Variants of a nanobody designed against an Arf-GAP domain

The starting design was a 121-residue nanobody (VHH) modelled against a patch of helices and loops on its target, the Arf-GAP domain of Xenopus laevis Arf-GAP with GTPase, ANK repeat and PH domain-containing protein 1. All complexes were computed, and the binding outcomes drawn from them were predictions, not measurements.

Target sequence: ALALQSIRNLPGNSHCVDCDAQSPDWASLNLGALMCIECSGIHRNLGTHLSRVRSLDLDDWPPELIKVMSAIGNELANSVWEGSSQGHVKPCSESPREEKERWIRAKYEQRLFLSPLPCRD

Starting design: QVQLVESGGGVVQPGRSLRLSCAASGFTGILASVGWYRQAPGKQRELVARIYVGTGKTNYADSVKGRFTISRDNSKNTMYLQMNSLKPEDTAVYYCAAITLDDAGWYIQHWGQGTQVTVSS

Here is the predicted structure of the unmutated complex.
Amino acid sequence: ALALQSIRNLPGNSHCVDCDAQSPDWASLNLGALMCIECSGIHRNLGTHLSRVRSLDLDDWPPELIKVMSAIGNELANSVWEGSSQGHVKPCSESPREEKERWIRAKYEQRLFLSPLPCRD
Amino acid sequence: QVQLVESGGGVVQPGRSLRLSCAASGFTGILASVGWYRQAPGKQRELVARIYVGTGKTNYADSVKGRFTISRDNSKNTMYLQMNSLKPEDTAVYYCAAITLDDAGWYIQHWGQGTQVTVSS
Repeated sequence: ALALQSIRNLPGNSHCVDCDAQSPDWASLNLGALMCIECSGIHRNLGTHLSRVRSLDLDDWPPELIKVMSAIGNELANSVWEGSSQGHVKPCSESPREEKERWIRAKYEQRLFLSPLPCRD
Repeated sequence: QVQLVESGGGVVQPGRSLRLSCAASGFTGILASVGWYRQAPGKQRELVARIYVGTGKTNYADSVKGRFTISRDNSKNTMYLQMNSLKPEDTAVYYCAAITLDDAGWYIQHWGQGTQVTVSS
């Protein structure tokens, strides 16, 4: 309980990583990010190769997964995944699901907004 | 293979300064963050300072704000921690750390072996 609260308190985790909805309760384990229930449903449709969804409230959280989530958080994740919006407009919590889905697929499936910085040449 | 090598630790009197260096090599994928953690005896390892590589934004633990400065050499995989106005409470093993995002979309956390900093009168 206290460990999960520390995840919620990480920088950026007060709002959904993809649409800024408040108080996200769903996690993507490989992305290290928290998201609202609607965006989590979209992430499930991407497949486990792109996003592995888990509920903060409904699922068991072993210590190793808590450690992974504690290392990242939405602010760090978006510093990588939203490095450039490429002129696209990020949806908000009230945006239609179709707009959220287009953004999420562009972001994670097409990797359109990734920071272009490779490891040092 | 990723290598992180810290240097610059030592024994200093309170109020003095130290500069830690971390030489890094062997990164693959996207370098998401670089930073410093510390671990005092009997305590958990804690974040001291971190740079989000994609944005250049820095984060500091409250206990070191205004006293410590993290920086990165633009031309090299080297980062620094300038530690001013050192206090006995800063005594710890300091670890250089980095987070990379691999091609499969997973974060990997990399650690150095640590360098001891001791602040005592």

Residues were numbered sequentially along each chain, not by an antibody scheme. In the binder's CDR1, I30 rested on target V80 and L114. In CDR2, Y52 lay against target E75 and L76 and hydrogen-bonded to the glutamate, which also formed a salt bridge with binder K57. Nearby, binder T55 touched target S79, and binder R50 hydrogen-bonded to the backbone of target A71.

In CDR3, Y107 sat against target L31 and I72 and hydrogen-bonded to target W81. The same loop placed I99 on target I72, L101 on target W81 and W106 on target N30 and R52, while the backbone of its D103 bonded to target R111. This design served as the first lead.

(1) The replacement F27->Y in CDR1 left predicted affinity about the same. The phenylalanine had only grazed target C119, and the tyrosine made similarly slight contact with target R120. The added hydroxyl apparently found little to do, and the mutant was not kept.

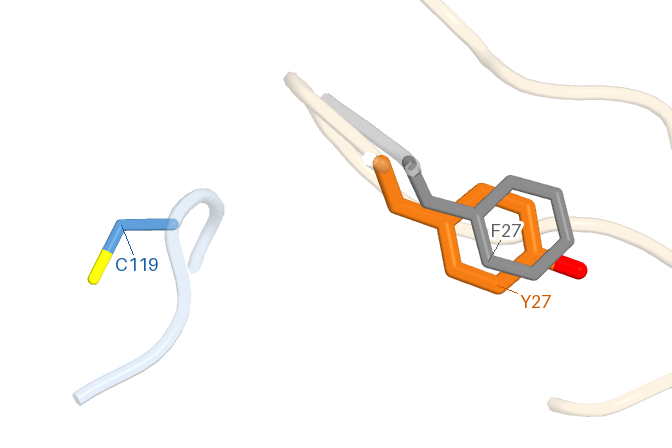
F27->Y near target C119, with the old side chain in gray, the new one in orange and the target in blue. Here and below, any dashes link polar atoms that lie close in one sampled model; the text follows the consensus of the predictions, so the two can differ.

(2) With I30->V in CDR1, predicted affinity decreased. Isoleucine had covered target V80 and L114, whereas valine, one carbon smaller, met target L117 instead. Binder Y52 also lost its hydrogen bond to target E75, and new backbone bonds from CDR1 to target D121 did not compensate. The longer side chain probably filled this hydrophobic patch better, and I30 was retained.

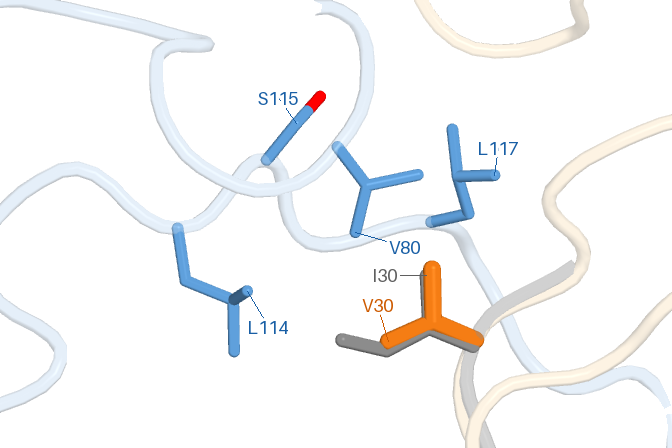
I30->V with target V80, L114, S115 and L117.

(3) The F27->V mutant matched the current lead in predicted affinity. Valine brushed target C119 and D121, engaging little more than the ring had. A few packing contacts appeared elsewhere, while binder R50 lost its bond to target A71. An aromatic ring seemed unnecessary here, but the current lead stood.

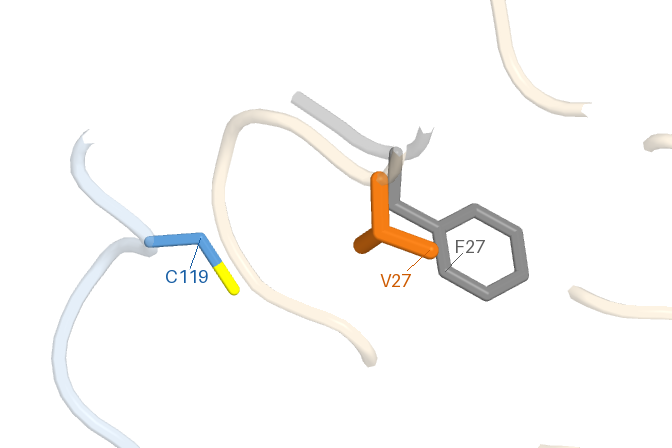
F27->V beside target C119.

(4) K57->R in CDR2 produced no clear change in predicted affinity. Arginine preserved the salt bridge with target E75, though not the lysine's packing against it. Elsewhere, CDR3 gained contact with target L29 and L76, and hydrogen bonds to target E75 and R111 were lost. Either positive side chain appeared to suit the glutamate, and lysine stayed.

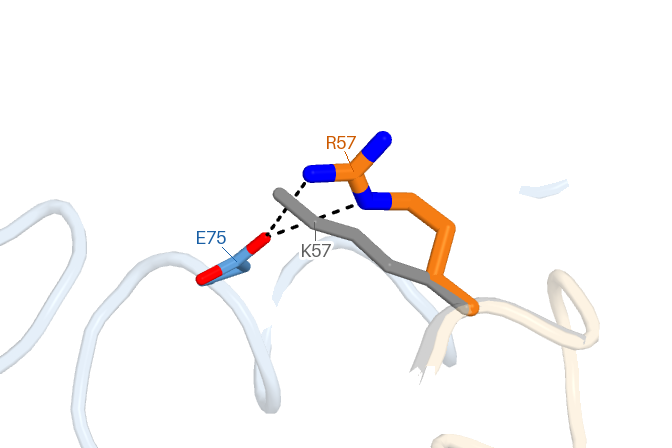
K57->R beside target E75.

(5) Predicted affinity held steady after I99->W in CDR3. Isoleucine had touched target I72, and the larger indole spread across target V68, A71 and I72. However, binder Y52 and Y107 lost their hydrogen bonds to the target, which may have offset the wider coverage. The replacement was not carried forward.

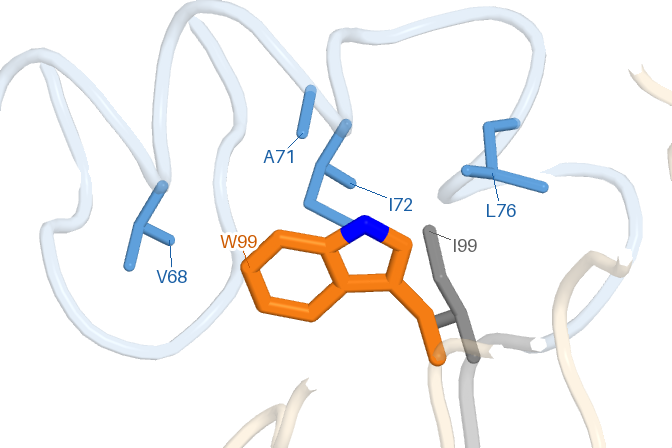
I99->W with target V68, A71, I72 and L76.

(6) T28->I in CDR1 had little effect on predicted affinity. A glancing contact with target C119 gave way to an equally faint one with target D121. The more hydrophobic side chain seemed to have no surface to bury itself against, and threonine remained.

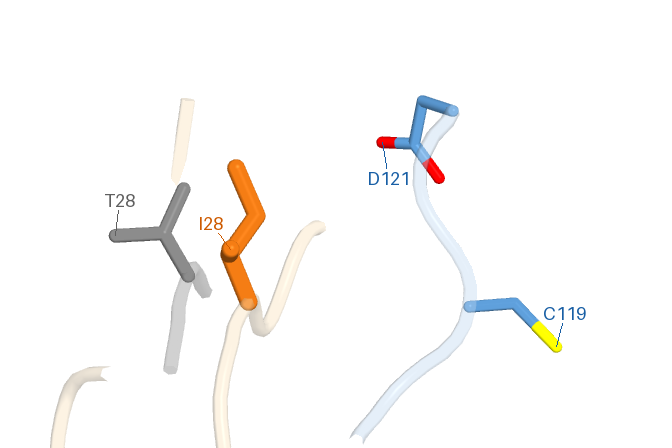
T28->I near target C119 and D121.

(7) Y107->F in CDR3 increased predicted affinity. Removing the hydroxyl cost the hydrogen bond to target W81, but the ring kept its contacts with target L31 and I72 and now also lay against A77, V80 and W81. The backbones of binder F107 and G105 both gained hydrogen bonds to target N30. This largely nonpolar pocket probably accepted the ring more fully without a polar tip. The mutant became the current lead.

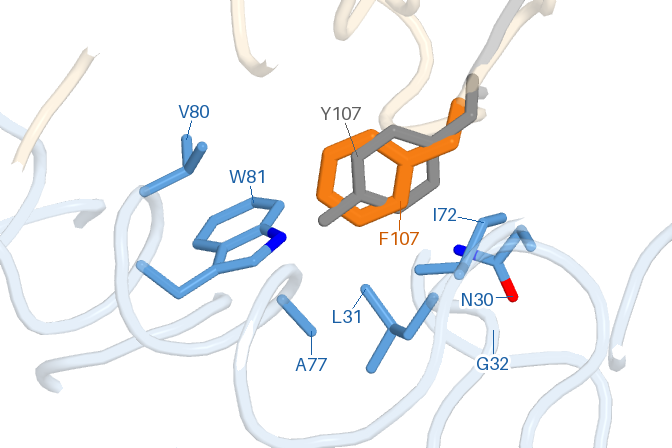
Y107->F among target N30, L31, G32, I72, A77, V80 and W81.

(8) For W106->E in CDR3, predicted affinity was level with that of the current lead. Tryptophan had lain across target L29, N30 and R52, and glutamate formed a salt bridge with that arginine instead. The charge pair, along with added CDR1 contacts, may have made up for the lost packing. The mutant was set aside.

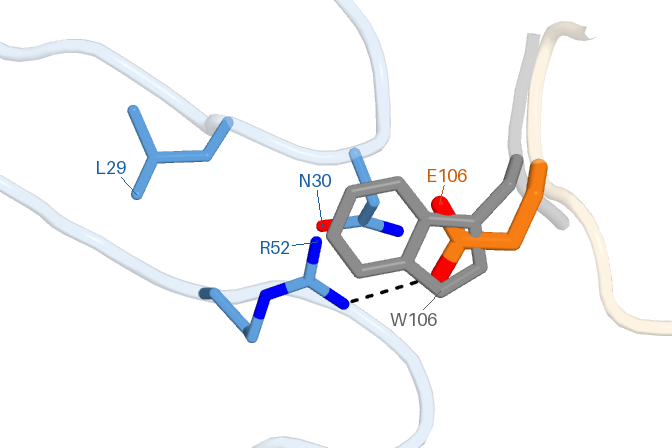
W106->E with target L29, N30 and R52.

(9) W106->T left predicted affinity essentially unchanged. The small threonine only skimmed target N30, giving up the tryptophan's packing without supplying a salt bridge. This suggested that the indole contributed less than its broad contact implied, although it stayed in the current lead.

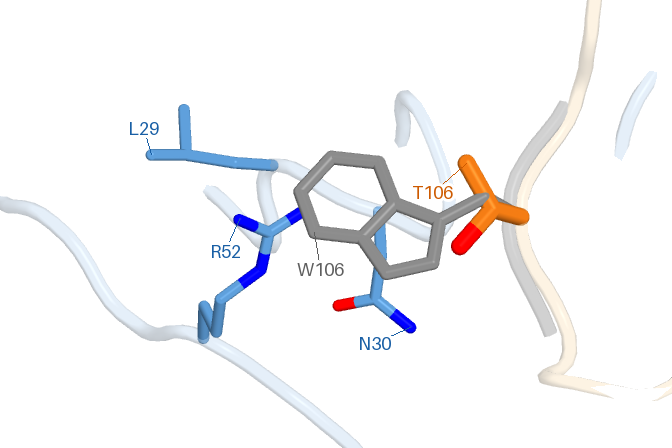
W106->T with target L29, N30 and R52.

(10) F107->V caused a large decrease in predicted affinity. Phenylalanine had nestled among target L31, I72, A77, V80 and W81. The valine mutant could not be placed reliably on the target, so its contacts were unknown. A short, branched side chain was presumably unable to fill the pocket, and F107 was retained.

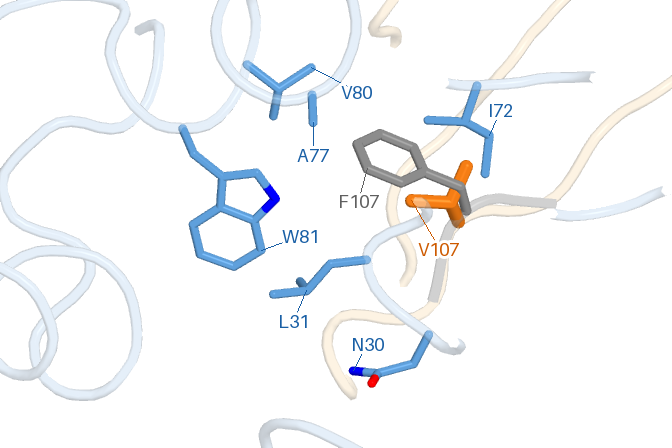
F107->V with target N30, L31, I72, A77, V80 and W81.

(11) After G54->I in CDR2, predicted affinity increased slightly. Glycine had scarcely reached target S79, whereas isoleucine settled against target V80 and S115. The modest gain probably came from covering more of the surface around target V80, which binder I30 and F107 already engaged. This mutant, carrying I54 and F107, became the current lead.

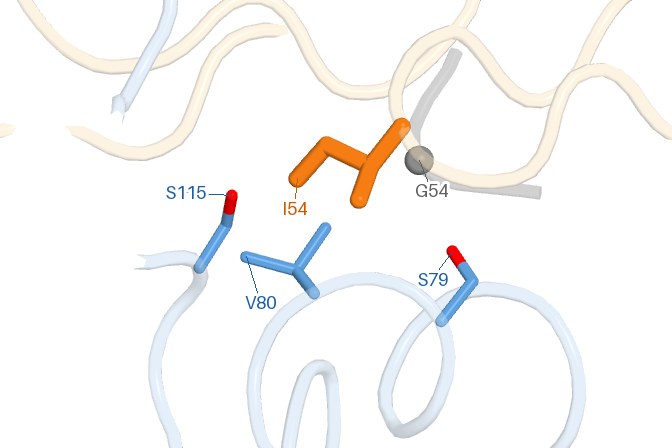
G54->I with target S79, V80 and S115.

(12) I54->Y made no appreciable difference to predicted affinity. Tyrosine left target V80 and stretched along the target loop from S115 to P118, hydrogen-bonding to the backbone of P116. It appeared to trade one useful surface for another, and isoleucine was kept.

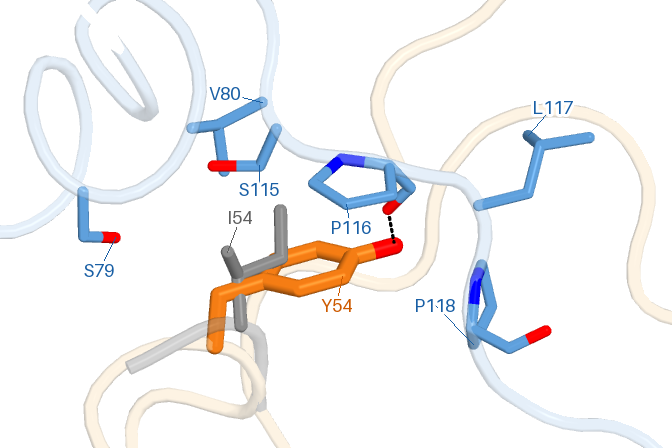
I54->Y with target S79, V80 and S115 to P118.

(13) Predicted affinity decreased with L101->H in CDR3. Leucine had rested on target W81, while histidine touched both V80 and W81 and hydrogen-bonded to the latter. Despite further gains by binder I30 and R50, the contact of T55 with target S79 and the bond from G105 to target N30 disappeared. Those losses, or the cost of stripping water from a polar ring, may have outweighed the new contacts. Leucine stayed.

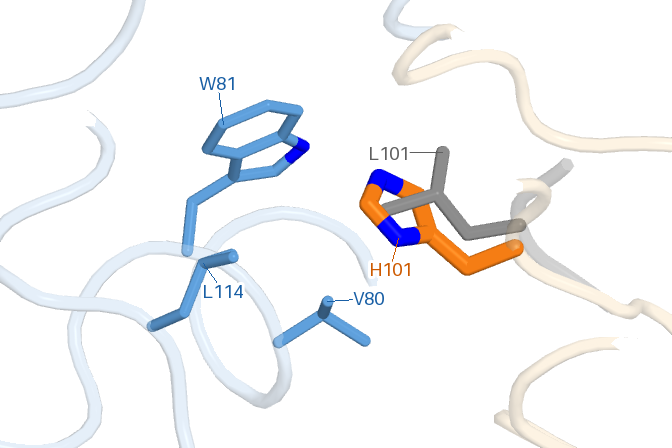
L101->H with target V80, W81 and L114.

(14) The I54->R mutant showed about the same predicted affinity as the current lead. Arginine gave up target V80, ran along target S79, S115, L117 and P118, and bonded to the backbone of P116. The binder framework also gained polar contacts with target R120 and D121. As with tyrosine, reaching toward the end of the target chain brought no net benefit, and I54 remained.

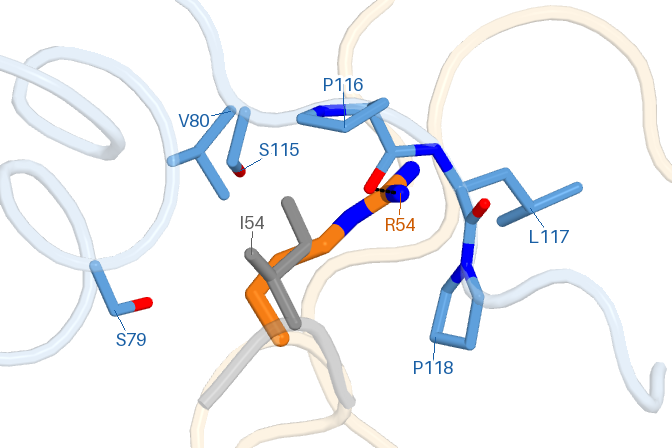
I54->R with target S79, V80 and S115 to P118.

(15) F27->D did not noticeably shift predicted affinity. In the current lead the phenylalanine leaned on target D121, whereas aspartate made no consistent contact with the target. Together with the tyrosine and valine mutants, this suggested that the position mattered little. The replacement was not adopted.

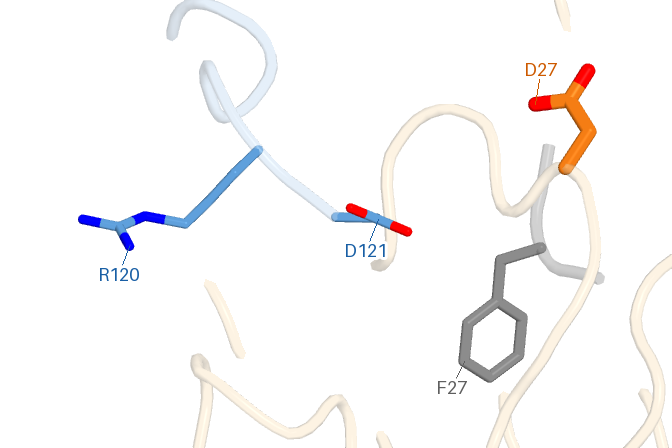
F27->D near target R120 and D121.

(16) With A104->R in CDR3, predicted affinity stayed roughly constant. Alanine had lightly touched target H49 and R111. Arginine hydrogen-bonded to target R111 through its backbone, an interaction that did not call for a long, charged side chain. Binder D103 gained a salt bridge with target R120, but G105 lost its bond to target N30. The changes appeared to balance, and alanine was retained.

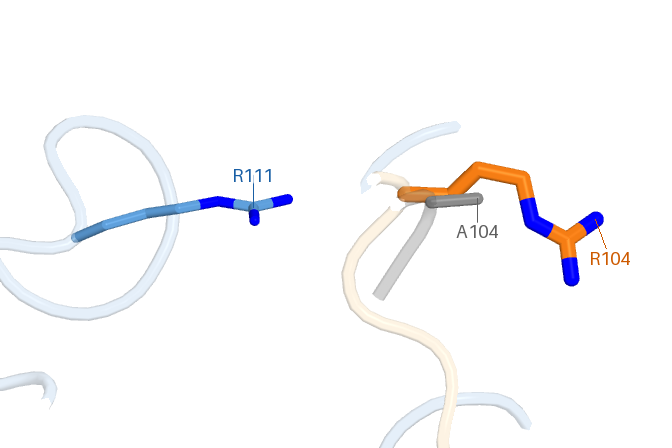
A104->R beside target R111.

(17) Y52->L in CDR2 brought an increase in predicted affinity. Leucine lacked the tyrosine's hydrogen bond to target E75, but still lay against target E75 and L76 and added S79. Binder R50 now formed a salt bridge with target E75, and both R50 and F107 closed onto target L76. The smaller side chain may have let its neighbours fit the helix more closely. The mutant became the current lead, with L52 joining I54 and F107.

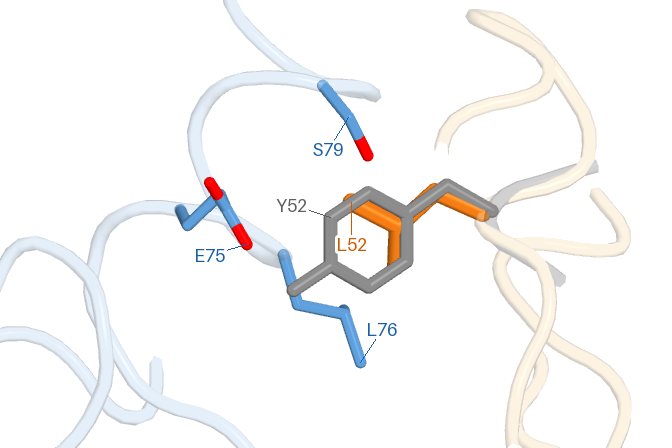
Y52->L with target E75, L76 and S79.

(18) K57->N was about neutral for predicted affinity. A hydrogen bond to target E75 took the place of the lysine's salt bridge and packing. With binder R50 paired to that glutamate in the current lead, a second positive charge may have been dispensable. The current lead kept its lysine.

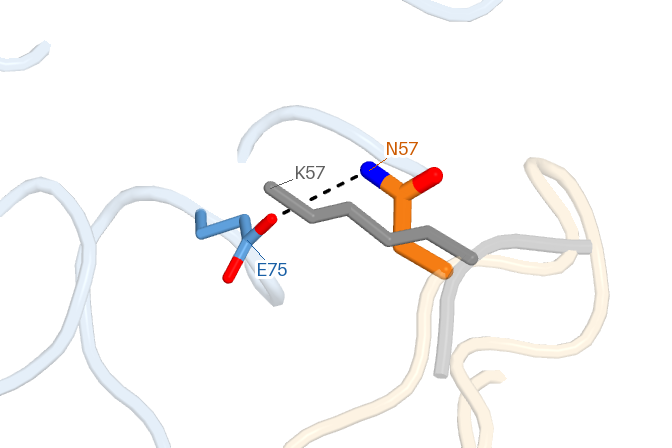
K57->N beside target E75.

(19) Predicted affinity was little altered by W106->N. Asparagine only brushed target N30 and R52, on which tryptophan had rested. Backbone bonds from CDR3 to target N30 were lost, while others formed between CDR1 and target D121. The result agreed with the tolerance of glutamate and threonine at this position, and the mutant was not kept.

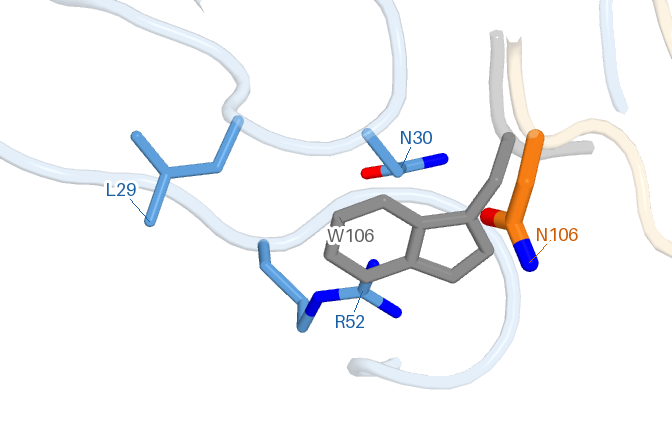
W106->N with target L29, N30 and R52.

The best design was mutant 17, which combined Y52->L, G54->I and Y107->F. Its predicted affinity was far higher than that of the starting design, and its interface was modelled with confidence.

Final design: QVQLVESGGGVVQPGRSLRLSCAASGFTGILASVGWYRQAPGKQRELVARILVITGKTNYADSVKGRFTISRDNSKNTMYLQMNSLKPEDTAVYYCAAITLDDAGWFIQHWGQGTQVTVSS

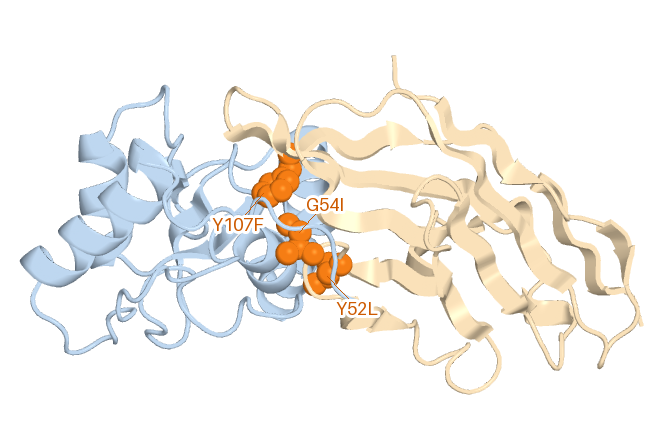
The whole final complex, with the target in pale blue, the binder in pale orange and the side chains that differ from the start as orange spheres.

Overall, the predictions favored well-fitted nonpolar side chains over the target surface formed by L31, I72, L76, A77, V80, W81 and L114. On the binder, this meant phenylalanine at 107, isoleucine at 30 and leucine at 101 and 52. Isoleucine at 54 added a little over glycine, and tyrosine or arginine served about as well. Around this core, the favored design paired target E75 with binder R50 and K57, although position 57 also accepted arginine or asparagine.

The predictions disfavored shrinking binder position 30 or, above all, 107 to valine. They also preferred the nonpolar residues to tyrosine at 52 or 107 and to histidine at 101, even though each of those polar side chains made a hydrogen bond. The replacements tried at binder positions 27, 28, 99, 104 and 106 made little difference, and extra contacts with the end of the target chain were a poor guide to predicted affinity.